The binder covered a patch of helices and loops on a bacterial RiboL-PSP-HEPN domain-containing protein, a surface that mixed hydrophobic side chains with exposed backbone and a few charged groups. The binder, an 88-residue miniprotein, met it mainly through its first and third helices.

Target sequence: MPRKLGLKKSALEFMQEALEIRAFLEMAKSSMSDQHVTWAYEYGILRLYRSFEALMLDLLVGALNHDTSAISQQTGIDFPKHLTAEVCEYLVTNGKGFDFQGRDGLIKTIKRFVQDDHYLCEVVKQPKYKVTLEQLSALRNYAAHDSEHAKDRAKNAVDQQKIGTAGGWLKSEDRLEKIIDKLGEFAREIEERAPY

Starting binder: GKTVDEAIAMFELQLAALRFLLKIAEDPELRRQLRAVHRLVERALRRYLASGGDEALDPALQREIFAAIREINPAIEARAEKQNRESQ

Predicted starting complex, target first:
Amino acid sequence: MPRKLGLKKSALEFMQEALEIRAFLEMAKSSMSDQHVTWAYEYGILRLYRSFEALMLDLLVGALNHDTSAISQQTGIDFPKHLTAEVCEYLVTNGKGFDFQGRDGLIKTIKRFVQDDHYLCEVVKQPKYKVTLEQLSALRNYAAHDSEHAKDRAKNAVDQQKIGTAGGWLKSEDRLEKIIDKLGEFAREIEERAPY
Amino acid sequence: GKTVDEAIAMFELQLAALRFLLKIAEDPELRRQLRAVHRLVERALRRYLASGGDEALDPALQREIFAAIREINPAIEARAEKQNRESQ
Repeated sequence: MPRKLGLKKSALEFMQEALEIRAFLEMAKSSMSDQHVTWAYEYGILRLYRSFEALMLDLLVGALNHDTSAISQQTGIDFPKHLTAEVCEYLVTNGKGFDFQGRDGLIKTIKRFVQDDHYLCEVVKQPKYKVTLEQLSALRNYAAHDSEHAKDRAKNAVDQQKIGTAGGWLKSEDRLEKIIDKLGEFAREIEERAPY
Repeated sequence: GKTVDEAIAMFELQLAALRFLLKIAEDPELRRQLRAVHRLVERALRRYLASGGDEALDPALQREIFAAIREINPAIEARAEKQNRESQ
């Protein structure tokens, strides 16, 4: 029997993972060569992105588990009021995997599964998270896929004509730490707004 | 109106829902009906993509899709409720 999702718990777990990544980066800076610190920052954004995806998936699954009216209206399919978390996960992931294309893609995904006045819509749309969400996606993709296309998207996301490696950019001026801290703020707001 | 991306996402949500229902449907007639609707939605999406967004929102085609879904909705709801009970 699937368990009811603890959405506040999912947000708290993300915040704890974000703190652990931050602590790992501090240790790396104090004990590793400059090149190895750069690798640590690339690992850091990959792990941060995976944790954020897991949080967003939990939040969307929880939203559908609570209220199916938005998907029933949009598809014309009469879903029962309650669907198990397993069913909701299949609908959210389209049987494939959960991924978003920056902030606008995340907003479009959320609006597909919830009503326009849902707290997830309100939180993700706040301008203070825009740059962070765009950079998270672009820099993670560049770190994972060392291609000219991913590099060009990273340049656009950071508004720079030149960028070295993803890790190099993220390491400079504590930029990954700034992304971590802003996503922590995002998760704290989710924890406060989530109904359970 | 919807942007091209929003229209594609709507078709893909219908396809995902129909694929899920096909995974759990046990009645052969329901399975046949679900496959038929799935093919209709898939063809509509393919036409939409080929037109660059000019043709996919044909109101007659959309009404045909929703009518087909509405005809089988009672069986859909009953099967989804049974799935929920089996998962609990």

All structures and binding effects here were model predictions, and experiments might show otherwise.

## Variant 1: p.Phe20Met/p.Phe66Arg

Binder Phe20, in helix 1, lay against target Val87 and Tyr90, while binder Phe66, in helix 3, covered target Gly76. Predicted binding after the swaps was about unchanged, and the starting design was retained. Met20 kept both contacts, suggesting that a flexible hydrophobic chain could stand in for the ring. Arg66 found no steady partner, at little apparent cost.

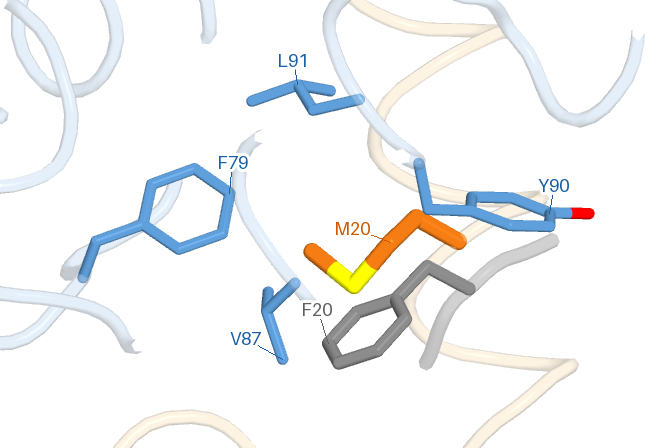
The p.Phe20Met swap, with the old side chain gray, the new one orange, and target residues including Val87 and Tyr90 blue. Here and below, any dashes link polar atoms that lie close in one sampled model; the discussion ignores those that don't recur across predictions.

## Variant 2: p.Gln14Ile

In binder helix 1, Gln14 rested on target Thr75 and hydrogen-bonded to its backbone. The swap yielded a binder predicted to be looser than the start, and was dropped. Ile14 could not be placed reliably, but its side chain could offer no hydrogen bond, a plausible reason for the loss.

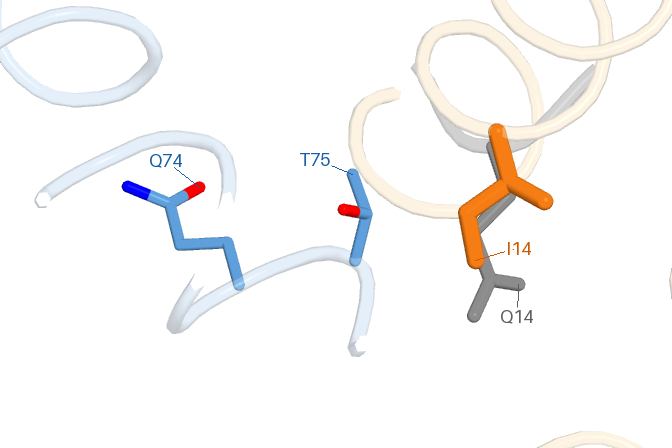
The p.Gln14Ile swap beside target Gln74 and Thr75.

## Variant 3: p.Ala16Thr

Ala16, in binder helix 1, touched target Asn94. Compared with the start, the variant was computed to be better and became the best design so far. Thr16 kept that contact, added a hydrogen bond to Asn94 and reached target Leu91. Its hydroxyl and methyl groups probably suited these adjoining polar and hydrophobic partners.

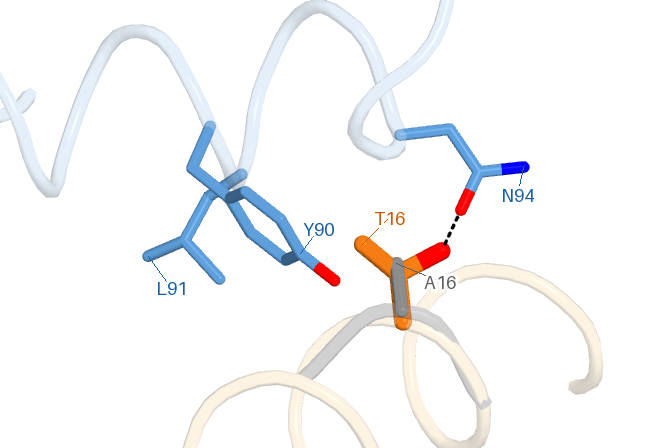
The p.Ala16Thr swap with target Tyr90, Leu91 and Asn94.

## Variant 4: p.Glu6Trp/p.Glu81Ile

Binder Glu6, in helix 1, grazed target Lys111, and binder Glu81, in helix 3, leaned on target Pro80. The variant was predicted to perform far worse than the best design so far and was discarded. Neither new residue had a dependable modelled position, leaving the loss unexplained.

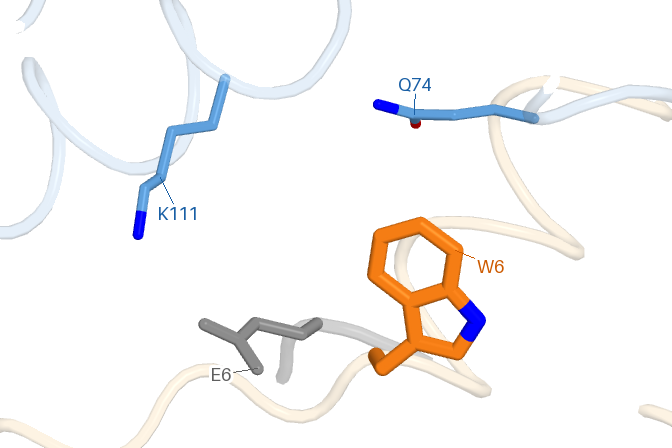
The p.Glu6Trp swap near target Gln74 and Lys111.

## Variant 5: p.Met10Gln/p.Ser87Ala

Binder Met10, in helix 1, contacted target Gln74, and binder Ser87, in helix 3, contacted target Thr84. Predicted binding improved over the best design so far, and both swaps were carried forward. The new residues kept the same partners. Elsewhere, binder Phe66 gained target Thr75, while binder Leu13 lost target Arg112. Glutamine may have suited its polar neighbor better, but neither swap was tested alone.

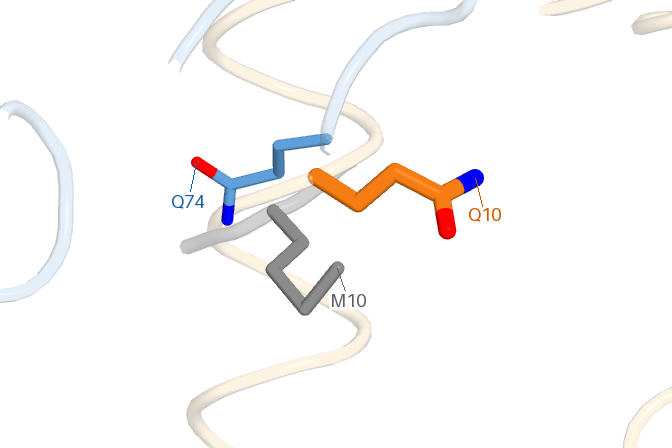
The p.Met10Gln swap beside target Gln74.

## Variant 6: p.Asn73Asp/p.Gln88His

Asn73, in binder helix 3, hydrogen-bonded to the target backbone at Gly76 and Asp78 and to the Asp78 side chain, and also touched Ile77. The binder's terminal Gln88 bonded to the backbone of target Met1. The swaps yielded a far looser predicted binder than the best design so far and were dropped. Neither residue was placed with confidence. Aspartate would have lost the amide's hydrogen-bond donor and put a like charge beside Asp78, although His88 may also have contributed.

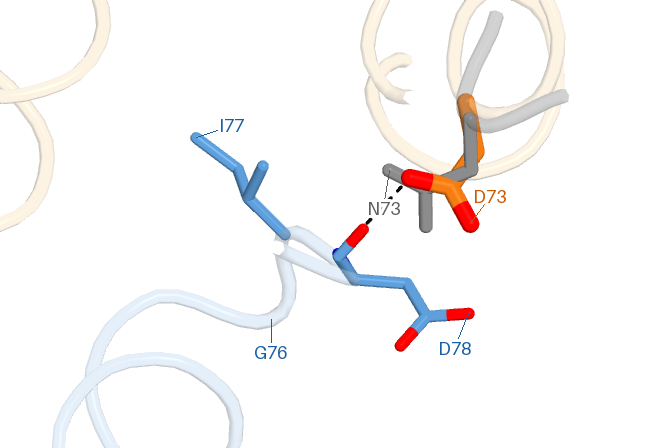
The p.Asn73Asp swap with target Gly76, Ile77 and Asp78.

## Variant 7: p.Leu13Val/p.Glu81Asn

Leu13, in binder helix 1, nestled against target Ile71 and Thr75, while binder Glu81 met target Pro80. Relative to the best design so far, the computed result was far worse, and the pair was rejected. Both new residues kept these partners, and Val13 also touched target Arg112, so the contacts did not explain the decline. Valine and asparagine may have supported the helices less well.

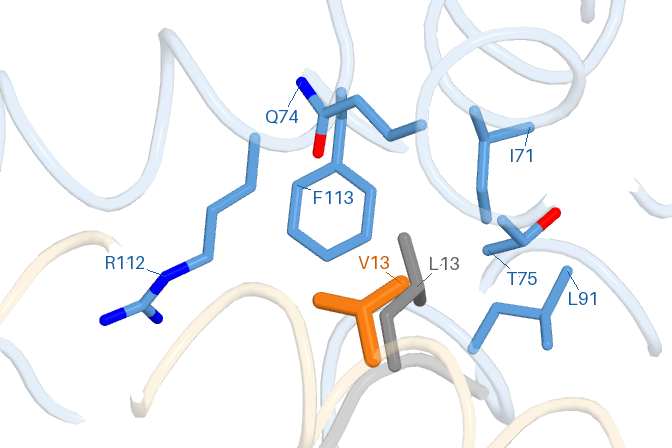
The p.Leu13Val swap among target Ile71, Thr75, Arg112 and Phe113.

## Variant 8: p.Gln83His/p.Ala87Ser

In binder helix 3, Gln83 only brushed target Val87, and Ala87 sat against target Thr84. The variant was predicted to perform better than the best design so far and replaced it. His83 and the restored Ser87 touched those same partners lightly, while binder Asn84 gained packing against target Leu83. A subtle adjustment along the target loop may have helped, though neither swap could be credited separately.

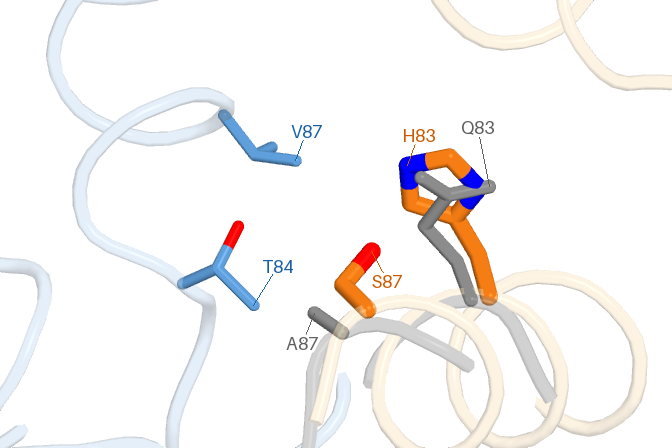
The p.Gln83His/p.Ala87Ser swaps near target Thr84 and Val87.

## Variant 9: p.Arg19Trp/p.Lys23Met

In binder helix 1, Arg19 hydrogen-bonded to target Asn94, and Lys23 lay along target Tyr90. Predicted binding after the swaps was greatly reduced, so the best design so far stood. Met23 still met Tyr90, but Trp19 merely skimmed that ring and made no bond to Asn94. Losing this bond was a likely contributor.

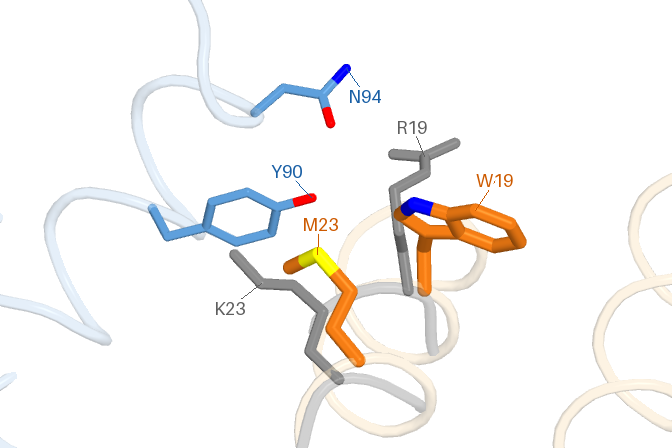
The p.Arg19Trp/p.Lys23Met swaps with target Tyr90 and Asn94.

## Variant 10: p.Asp5Glu/p.Asn84Asp

Binder Asp5, in helix 1, formed a salt bridge with target Lys108. Binder Asn84, in helix 3, touched target Leu83 and hydrogen-bonded to the flanking backbone at His82 and Thr84. The swaps gave a binder modelled as far looser than the best design so far and were not kept. Glu5 preserved the bridge, and binder Ala9 gained target Arg112. Asp84 held Leu83 and Thr84 but lost the His82 bond, probably for lack of a donor, making it the likelier cause.

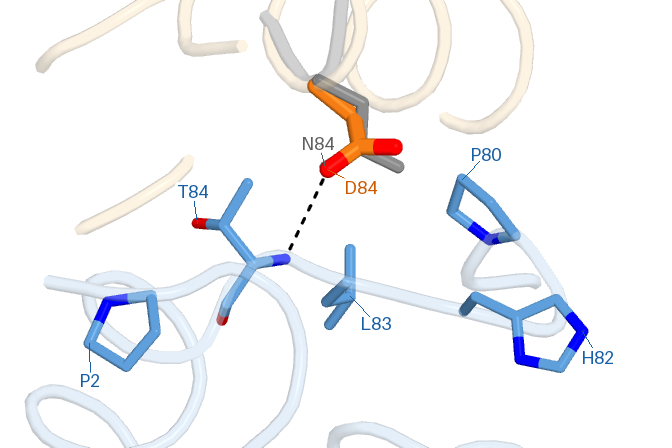
The p.Asn84Asp swap beside target His82, Leu83 and Thr84.

## Variant 11: p.Glu12Met/p.Asn84Glu

Glu12, in binder helix 1, formed a salt bridge with target Arg112, while binder Asn84 held the target loop from His82 to Thr84. Set against the best design so far, the pair was computed to be far worse and was discarded. Both new positions were uncertain. Methionine could not form a salt bridge, and glutamate lacked the amide donor, so either swap could have been costly.

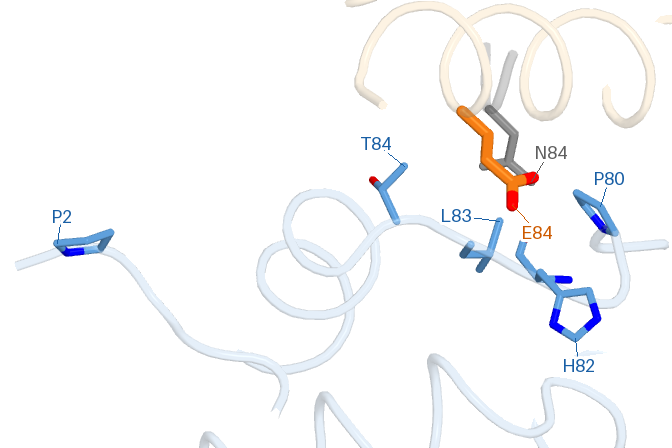
The p.Asn84Glu swap beside target His82, Leu83 and Thr84.

## Variant 12: p.Arg19Trp/p.Asn73Ile

Binder Arg19 hydrogen-bonded to target Asn94, and binder Asn73 to target Gly76 and Asp78. The variant was predicted to perform far worse than the best design so far and was rejected. The model settled on no clear placement for either residue. Isoleucine offered no side-chain hydrogen bonds, but Trp19 had also appeared in an earlier steep decline, so their shares remained unknown.

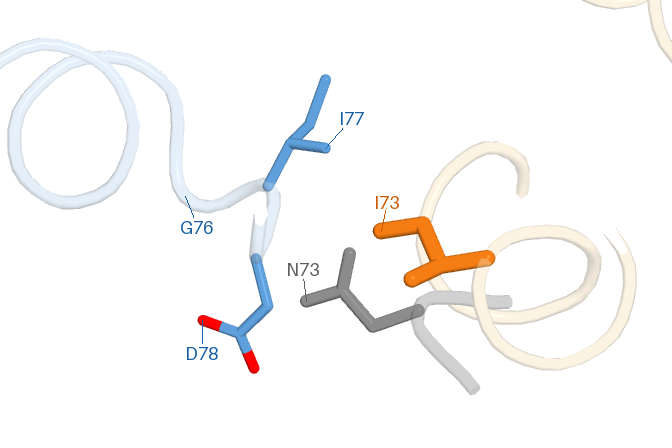
The p.Asn73Ile swap with target Gly76, Ile77 and Asp78.

## Variant 13: p.Ala17Val

Ala17, in binder helix 1, abutted target Phe79. Predicted binding after the swap fell below that of the best design so far, and alanine stayed. Val17 touched target Ile77 as well as Phe79. Binder Phe20 and Glu77 gained target Leu91 and Pro80, respectively, while binder Thr16 lost target Tyr90. Despite the added contacts, the branched side chain may have nudged the helix out of its preferred fit.

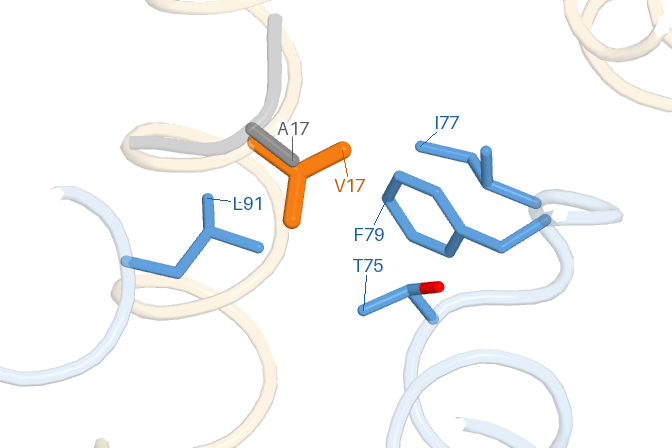
The p.Ala17Val swap among target Thr75, Ile77, Phe79 and Leu91.

## Variant 14: p.Leu13Phe/p.Gln88Phe

Binder Leu13 now contacted target Ile71, Thr75 and Phe113, while binder Gln88 lightly touched the target's first three residues and Thr84. The swaps yielded a far looser predicted binder than the best design so far and were dropped. Phe13 additionally reached target Leu91 and Arg112, and Phe88 grazed target Pro2. Binder Glu6 gained target Lys108, but binder Glu12, Thr16 and Ala17 lost their links to target Arg112, Leu91 and Phe79, respectively. The larger ring at position 13 may have displaced its neighbors.

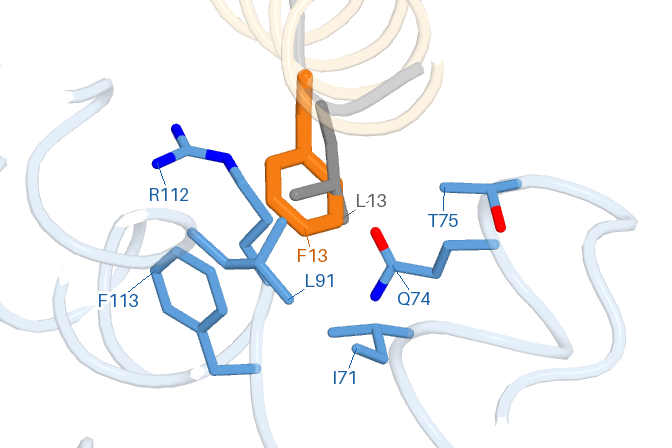
The p.Leu13Phe swap among target Ile71, Thr75, Leu91, Arg112 and Phe113.

## Variant 15: p.Ala9Gly/p.His38Phe

Ala9, in binder helix 1, made glancing contact with target Gln74 and Arg112, while binder His38, in helix 2, had no stable target partner. The computed result was roughly equivalent to the best design so far, which was retained. The new residues showed the same contact pattern, suggesting that neither side chain contributed much to the interface.

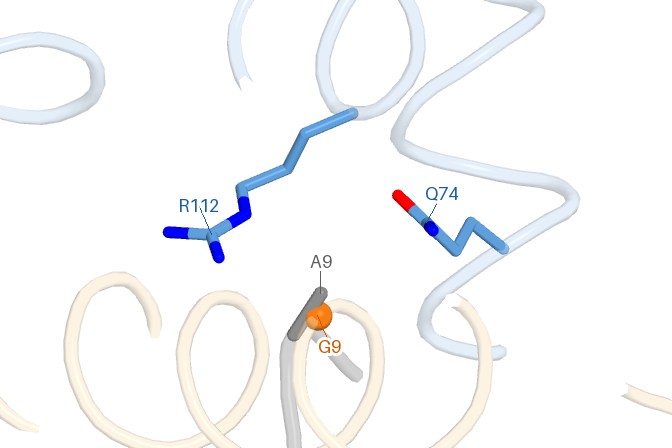
The p.Ala9Gly swap near target Gln74 and Arg112.

## The resulting design

Variant 8 was the overall best. It carried p.Met10Gln/p.Ala16Thr/p.Gln83His, had a confidently modelled interface and was predicted to bind far better than the start.

Final binder: GKTVDEAIAQFELQLTALRFLLKIAEDPELRRQLRAVHRLVERALRRYLASGGDEALDPALQREIFAAIREINPAIEARAEKHNRESQ

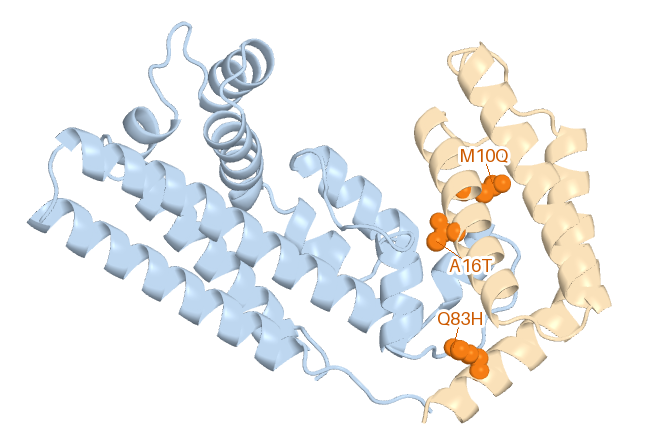
The final complex, with the target pale blue, the binder pale orange and side chains differing from the start as orange spheres.

Along binder helix 1, the predictions favored closely fitted hydrophobic residues: leucine at 13, alanine at 17, and phenylalanine or perhaps methionine at 20. Around these they favored hydrogen bonds, from Gln14 to the backbone of target Thr75 and from Thr16 and Arg19 to target Asn94. Thr16 was the only improvement isolated by a single swap. Binder Asp5 and Glu12 supplied acidic partners for target Lys108 and Arg112.

Along binder helix 3, the predictions favored neutral amides at 73 and 84, able to donate hydrogen bonds to the target loop's backbone. They argued against acids at either position, hydrophobic replacements at 14, 19 or 73, added bulk at 13 or 17, valine at 13, and replacing Glu81, although most of this evidence came from paired swaps. Overall, they favored well-sized side chains and matched hydrogen bonds over simply touching more of the target.